The target is a NIPSNAP family containing protein from Pseudomonadota.

Target sequence: MINQLRIYEIFEPNKAAFHARFRDHAMRIMKRYGFELVGMWEAQSAQRLEFVYILAWPDLETKNRSWAAFMADEEWSEIKRASRACHGDLVGVIEDRIMTPTDYAPRTGTA

Starting nanobody (VHH) binder, numbered sequentially along the chain: EVQLVESGGGLVQPGRSLTLSCAASGFTIDDYWMGWYRQAPGKQRELVAAIRGIIPYYADSVKGRFTISRDNAKNSIYLQMNSLRPEDTALYYCAARLSWYYPESSYWGQGTQVTVSS

In silico complex, binder last:
Amino acid sequence: MINQLRIYEIFEPNKAAFHARFRDHAMRIMKRYGFELVGMWEAQSAQRLEFVYILAWPDLETKNRSWAAFMADEEWSEIKRASRACHGDLVGVIEDRIMTPTDYAPRTGTA
Amino acid sequence: EVQLVESGGGLVQPGRSLTLSCAASGFTIDDYWMGWYRQAPGKQRELVAAIRGIIPYYADSVKGRFTISRDNAKNSIYLQMNSLRPEDTALYYCAARLSWYYPESSYWGQGTQVTVSS
């Protein structure tokens, strides 16, 4: 099992549109392709506003296949095109890290 | 009541094929990693194959020989087992796992026996 940290730069003028697109469309389409969202946060640094989320995967090969399939999804592609036409790009810089859980991390609860 | 019911096990000669089925009731499989696990006598239970959405996972020992599939309309999963070997002999369990991160989220079937012998 591995985790994937995603950090998106997002923009104050369009953050409502970003959250609507992620909440109402991206999460639903990600489910088609085996995505498990562990958690999601907004974060503010001195330099930018961020949307941070963590994924869980059984292995790297599955993560790569799922991401390829999600990015090729025609419904997702059309949603991105439409939102870009209305608002421009909703996401700036993307940081992406593969992480291995520590054996002492608290992981109790139901998904 | 949540139930997972496996079927399709049996005795088969090496090199032959079997198809296992698992029907789920009491929940919809859409949001789960649906999977097949196996346990041979004296061995630990091991994950064989799993599927969520359209994305499958296979253990190295079965890649190229086994194929997992799902049918959401029948609320069921299947395991096509080709080129069976004596070491594939085990009790095969269907399982539903909601989360890789939160391990407490799983349902289990009772198992179906697969025996590969001359």
């Amino acid at each position: 099992m591995i985790n994937q940290l995603r950090i998106y730069e997002i923009f104050e003028p369009n953050k409502a549109a970003f959250h609507a697109r992620f909440r109402d469309h991206a999460m639903r389409i990600m489910k088609r392709y085996g995505f498990e969202l562990v958690g999601m946060w907004e974060a503010q640094s001195a330099q930018r506003l961020e949307f941070v989320y963590i994924l869980a995967w059984p292995d790297l090969e599955t993560k790569n296949r799922s991401w390829a399939a999600f990015m090729a999804d025609e419904e997702w592609s059309e949603i991105k095109r439409a939102s870009r036409a209305c608002h421009g790009d909703l996401v700036g810089v993307i940081e992406d890290r593969i992480m291995t859980p520590t054996d002492y991390a608290p992981r109790t609860g139901t998904a | 009541e949540v139930q997972l019911v496996e079927s399709g096990g049996g005795l088969v000669q090496p090199g032959r094929s079997l198809t296992l089925s698992c029907a789920a009731s009491g929940f919809t499989i859409d949001d789960y990693w649906m999977g097949w696990y196996r346990q041979a006598p004296g061995k630990q239970r091991e994950l064989v194959a799993a599927i969520r959405g359209i994305i499958p996972y296979y253990a190295d020992s079965v890649k190229g020989r086994f194929t997992i599939s799902r049918d959401n309309a029948k609320n069921s999963i299947y395991l096509q087992m080709n080129s069976l070997r004596p070491e594939d002999t085990a009790l095969y369990y269907c399982a539903a796992r909601l989360s890789w991160y939160y391990p407490e989220s799983s349902y289990w079937g009772q198992g179906t026996q697969v025996t590969v012998s001359s």

All structures and binding effects are model predictions, and experiments might show otherwise.

Predicted binding after Y102D is worse than that of the starting nanobody, which serves as the reference until a design improves on it. Binder Tyr102, in CDR3, lies along the target loop from Arg107 to Thr110. The aspartate variant cannot be placed reliably, which suggests that a short, charged side chain is a poor substitute for the broad ring.

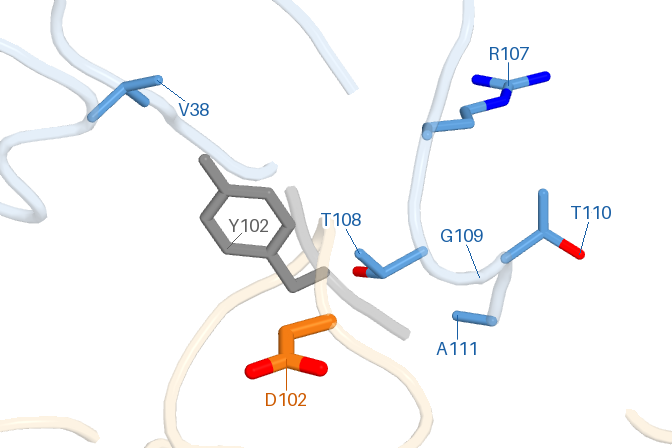
Y102D beside target Val38 and Arg107 to Ala111, with the old side chain in gray, the new one in orange and target residues in blue. Only one of the repeated predictions is pictured each time, with dashes for its possible hydrogen bonds; a bond that most other predictions lack is treated as absent in the text.

With Y102M, binding is expected to be weaker. Methionine is hydrophobic but flexible, and it too yields no dependable complex. Hydrophobicity alone therefore seems insufficient against this target loop.

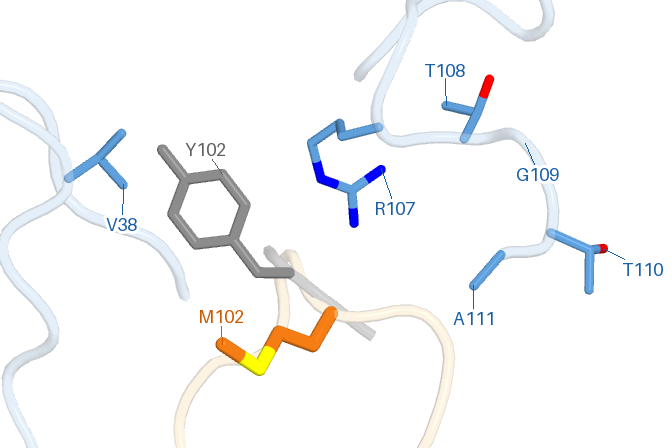
Y102M, with target Val38 and Arg107 to Ala111.

When D31R, W100V and Y102W are combined, modelled binding goes down. In the reference, CDR1 Asp31 forms a salt bridge with target Lys31, and CDR3 Trp100 rests against target Pro58. Arginine would put like charges together and valine would offer less surface, but the variant's placement is uncertain and no single substitution can be blamed.

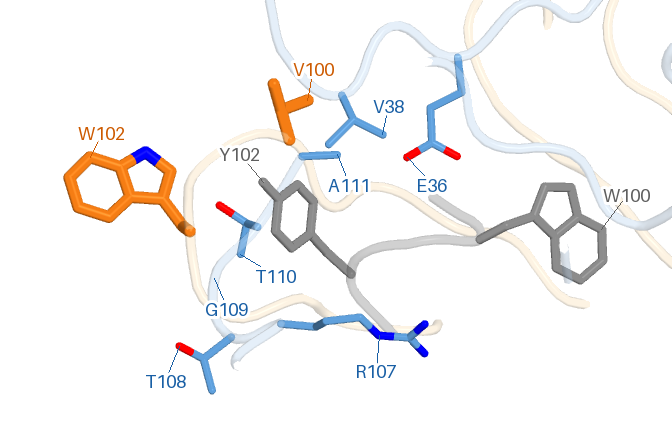
Y102W and W100V overlaid on the reference pose, with target Glu36, Val38 and Arg107 to Ala111.

The G53D design is predicted to bind less well than the reference. Gly53, in CDR2, only grazes target Lys31 and Arg32. Those positive neighbours might seem to suit aspartate, yet no reliable complex emerges, perhaps because the position needs the small size or backbone freedom of glycine.

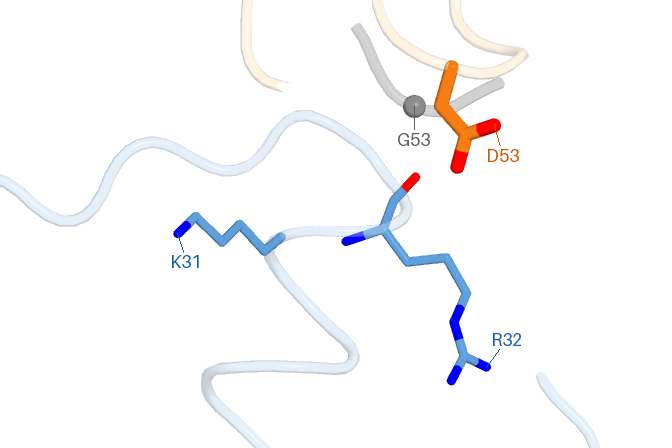
G53D near target Lys31 and Arg32.

After Y57H, computed binding is stronger. Tyr57 in CDR2 leans on target Asp59, whereas histidine sits against target Pro58 and hydrogen bonds to target Thr62. The smaller ring, with its polar nitrogens, appears to combine packing with a well-placed hydrogen bond. Y57H is carried forward in the new reference.

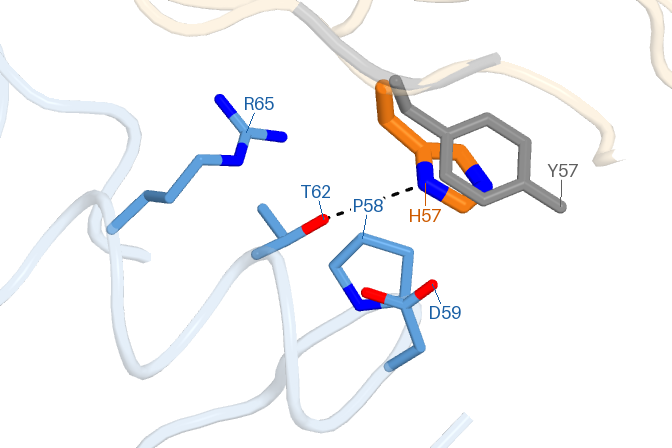
Y57H among target Pro58, Asp59, Thr62 and Arg65.

For Y102S, predicted binding drops. Binder Tyr102 now covers target Val38 and Arg107 to Gly109, while serine merely brushes target Thr108. Neighbouring binder Tyr101 also loses its contact with target Arg107. As with aspartate and methionine, loss of the ring's flat surface is the likely cause.

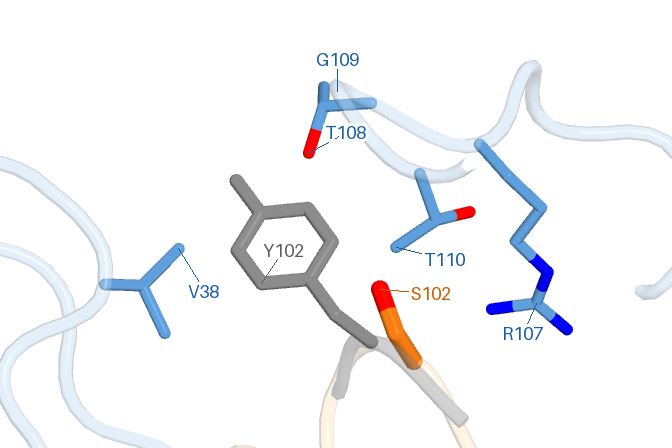
Y102S, with target Val38 and Arg107 to Thr110.

With I55S, P56Y and W100T together, modelled binding is far worse than that of the reference. In CDR2, Ile55 normally contacts target Tyr33 and Ser66, and the Pro56 backbone hydrogen bonds to target Arg65. The design removes nonpolar bulk at binder positions 55 and 100 as well as a rigid proline. It has no trustworthy pose, and the three effects cannot be separated.

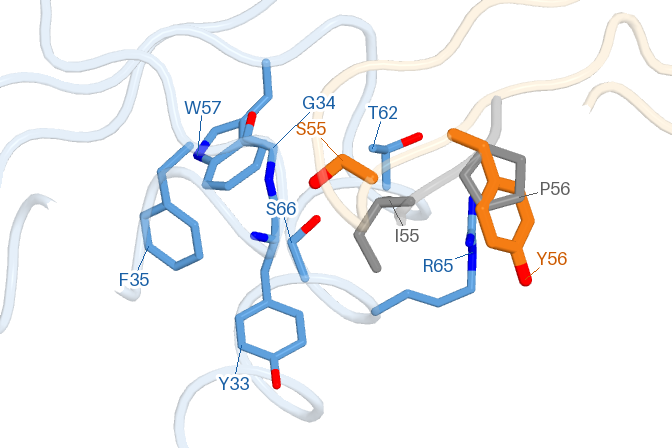
I55S and P56Y overlaid on the reference pose, with target residues including Tyr33, Arg65 and Ser66.

Following Y101N, binding is predicted to be much stronger. Tyr101 in CDR3 touches target Asn3, Val38 and Arg107; asparagine instead hydrogen bonds to Asn3 and meets target Met1. Binder Trp100 also gains contacts with target Met1, Ala56 and Trp57, so a smaller neighbour may let it settle more fully. These gains apparently outweigh the lost packing of binder Asp31 against target Lys31 and of binder Tyr102 against target Arg107. The reference now carries Y57H and Y101N.

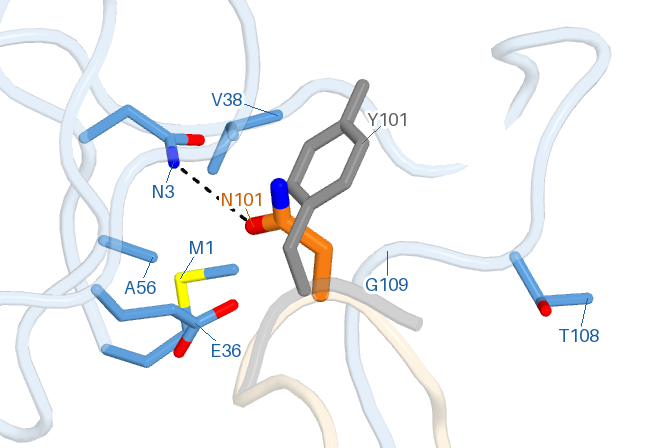
Y101N, with target residues including Met1, Asn3, Val38 and Ala56.

On introducing W100V, computed binding falls sharply. Valine keeps the backbone hydrogen bond to target Glu36 and still reaches target Met1 and Ala56, but not Trp57 or Pro58. New contacts elsewhere, including a salt bridge from binder Glu104 to target Arg107, evidently do not compensate for the missing indole ring.

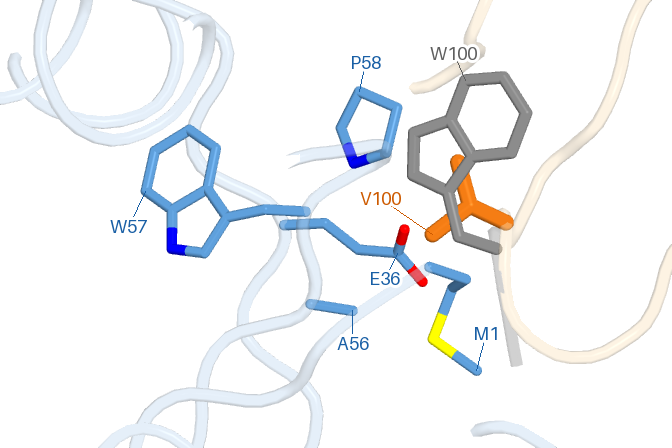
W100V, with target Met1, Glu36 and Ala56 to Pro58.

Predicted binding after L98G is on par with that of the reference. Leucine and glycine at this CDR3 position both make only glancing contact with target Glu36, so the side chain seems dispensable. Binder Tyr102 and Glu104 pick up contacts with target Arg107 without net benefit, and the reference is unchanged.

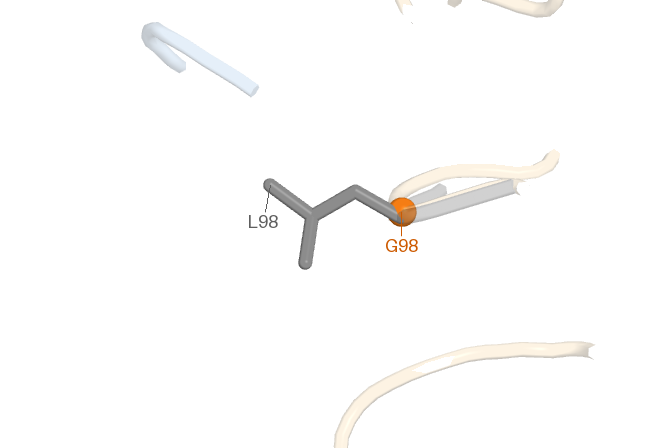
L98G, with no target residue near enough to be drawn.

With R52Y, expected binding is much weaker. Arg52 in CDR2 runs along target Gly34, Phe35 and Glu36 and hydrogen bonds to the Phe35 backbone. Tyrosine probably cannot match this reach and bonding geometry, and it removes a positive charge near Glu36. The variant's position on the target is unresolved.

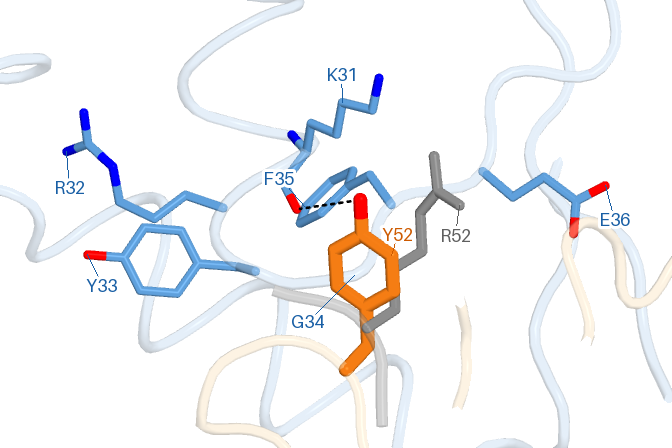
R52Y beside target Lys31 to Glu36.

In the case of W100S, modelled binding goes down steeply. Serine preserves the backbone hydrogen bond to target Glu36 and the contact with target Met1, but gives up the target's Ala56 to Pro58 stretch. The backbone bond thus seems insufficient without a large side chain to cover that patch.

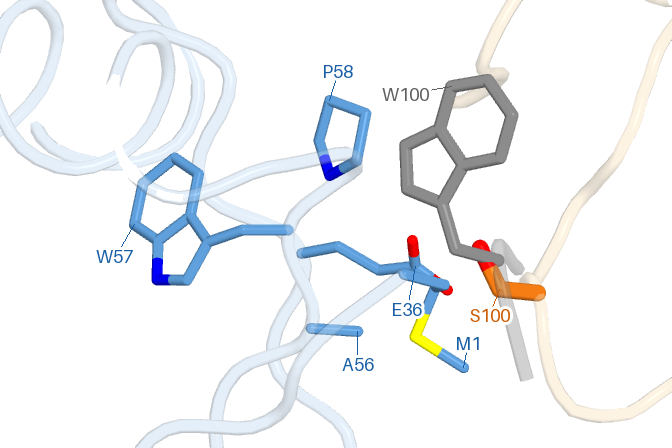
W100S, with target Met1, Glu36 and Ala56 to Pro58.

The W100H design is computed to bind far worse than the reference. No reliable complex is obtained, so its contacts are unknown. Histidine is aromatic, but its smaller, more polar ring presumably cannot span target Met1 and Ala56 to Pro58 as tryptophan does.

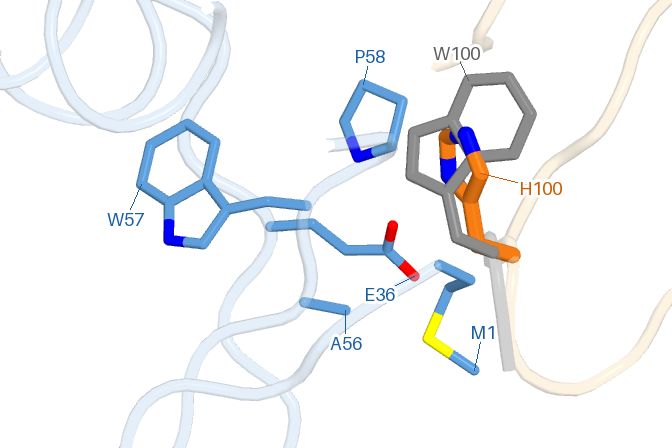
W100H, with target Met1, Glu36 and Ala56 to Pro58.

After L98G, Y102S and S106D, all in CDR3, predicted binding is much weaker. Of the three original residues, only binder Tyr102 makes firm contact, with target Thr108. The variant cannot be positioned with confidence. Y102S is a plausible contributor, given its cost in an earlier background, but this design does not isolate it.

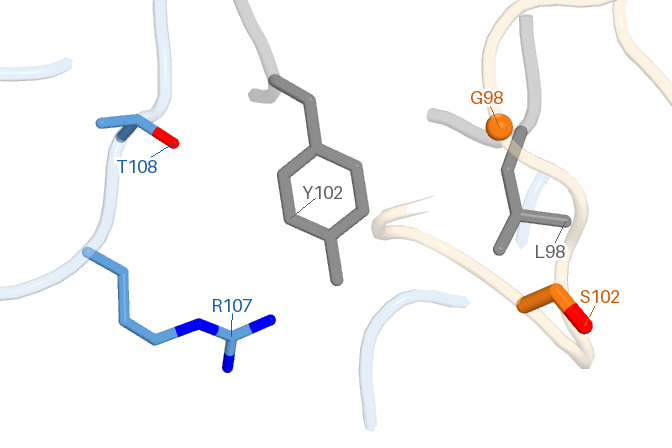
Y102S and L98G overlaid on the reference pose, with target Arg107 and Thr108.

For S99T, expected binding declines. Both residues hydrogen bond from CDR3 to target Glu36, and in the variant binder Trp33 gains a bond to the same glutamate. However, binder Asn101 loses contact with target Met1, hinting that the added methyl group shifts a closely fitted loop.

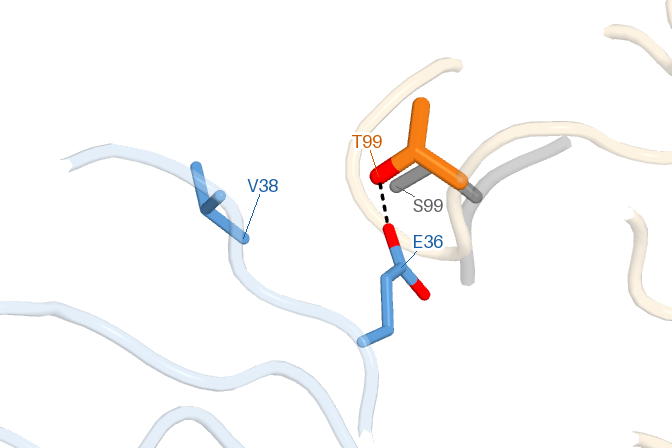
S99T near target Glu36 and Val38.

With D30Y, S99D and P103H, predicted binding is far below that of the reference. Binder Asp30 (CDR1) and Pro103 (CDR3) only skim target Lys31 and Thr108, respectively, whereas binder Ser99 hydrogen bonds to target Glu36. An aspartate there could repel the glutamate, although with three substitutions and no dependable pose this remains conjecture.

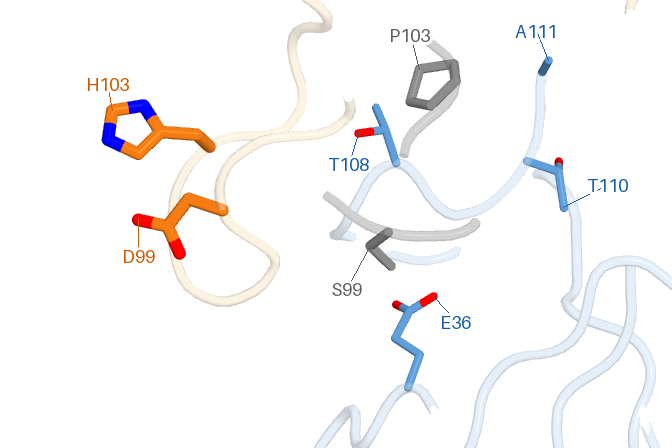
S99D and P103H overlaid on the reference pose, with target Glu36, Thr108, Thr110 and Ala111.

Modelled binding after W100L is much weaker. Leucine retains only the contact with target Pro58, losing target Met1, Ala56 and Trp57 along with the backbone hydrogen bond to Glu36. Even a sizeable aliphatic side chain seems unable to replace the wide, flat indole.

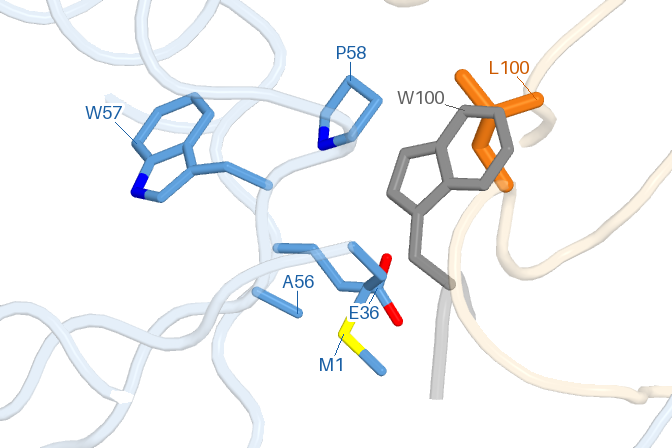
W100L, with target Met1, Glu36 and Ala56 to Pro58.

When N101W is made, computed binding drops greatly. Tryptophan spreads over target Met1, Asn3, Val38, Pro101 and Arg107 but lacks the hydrogen bond to Asn3. Elsewhere, binder Asp31 loses its salt bridge, binder Arg52 its hydrogen bond to the target backbone, and binder Trp33 its contact with target Pro58. Bulk here appears to buy local contact at the expense of the wider fit.

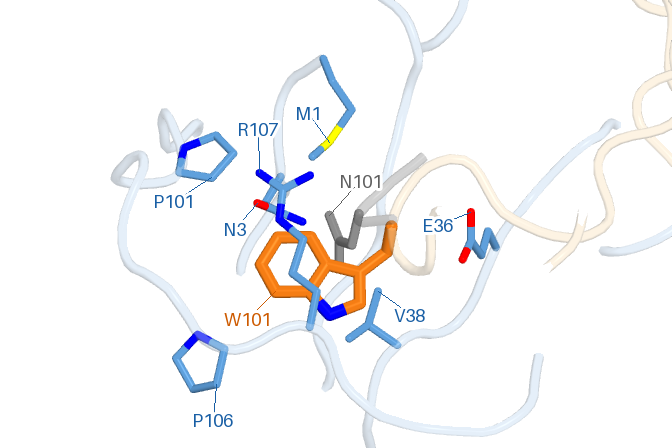
N101W, with target residues including Met1, Asn3, Val38, Pro101 and Arg107.

Predicted binding after L98G, S105P and S106D is better than that of the reference. Binder position 98 remains marginal to target Glu36, and CDR3 positions 105 and 106 make no persistent target contact before or after. The contacts do not explain the gain; an effect on loop shape is possible, but no one substitution can be credited. All three are carried forward.

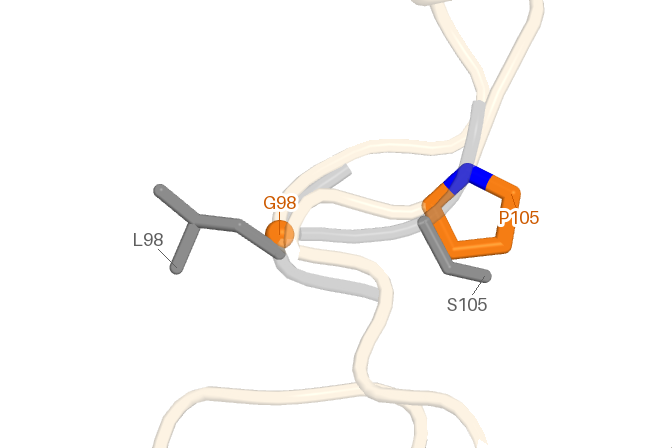
L98G and S105P, with no target residue near enough to be drawn.

The best design overall combines Y57H, L98G, Y101N, S105P and S106D. It has a confidently modelled interface and is predicted to bind far better than the starting nanobody.

Final sequence: EVQLVESGGGLVQPGRSLTLSCAASGFTIDDYWMGWYRQAPGKQRELVAAIRGIIPHYADSVKGRFTISRDNAKNSIYLQMNSLRPEDTALYYCAARGSWNYPEPDYWGQGTQVTVSS

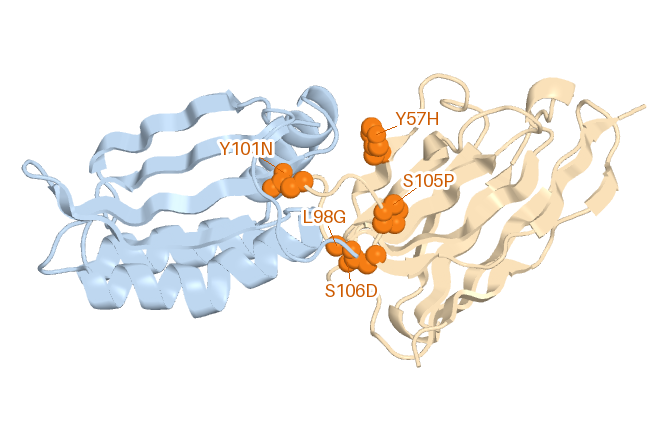
The whole final complex, with the target in pale blue, the binder in pale orange and side chains that differ from the start as orange spheres.

Against this target, the predictions favor a CDR3 built around Trp100, whose large ring covers target Met1 and Ala56 to Pro58. They favor small polar residues on either side, Ser99 bonding to target Glu36 and Asn101 to target Asn3, followed by Tyr102 against the target loop at Thr108. In CDR2, they favor Arg52 along target Gly34 to Glu36, glycine at position 53, and His57 reaching target Pro58 and Thr62. Binder Asp31, Trp33 and Ile54 to Pro56 add a salt bridge, packing and backbone hydrogen bonds, although none is tested alone.

In the binder, the predictions disfavor smaller side chains at 100, bulky aromatics at 101, nonaromatic residues at 102, threonine at 99, tyrosine at 52 and aspartate at 53. Positions 98, 105 and 106, which make little or no target contact, leave room for adjusting the loop.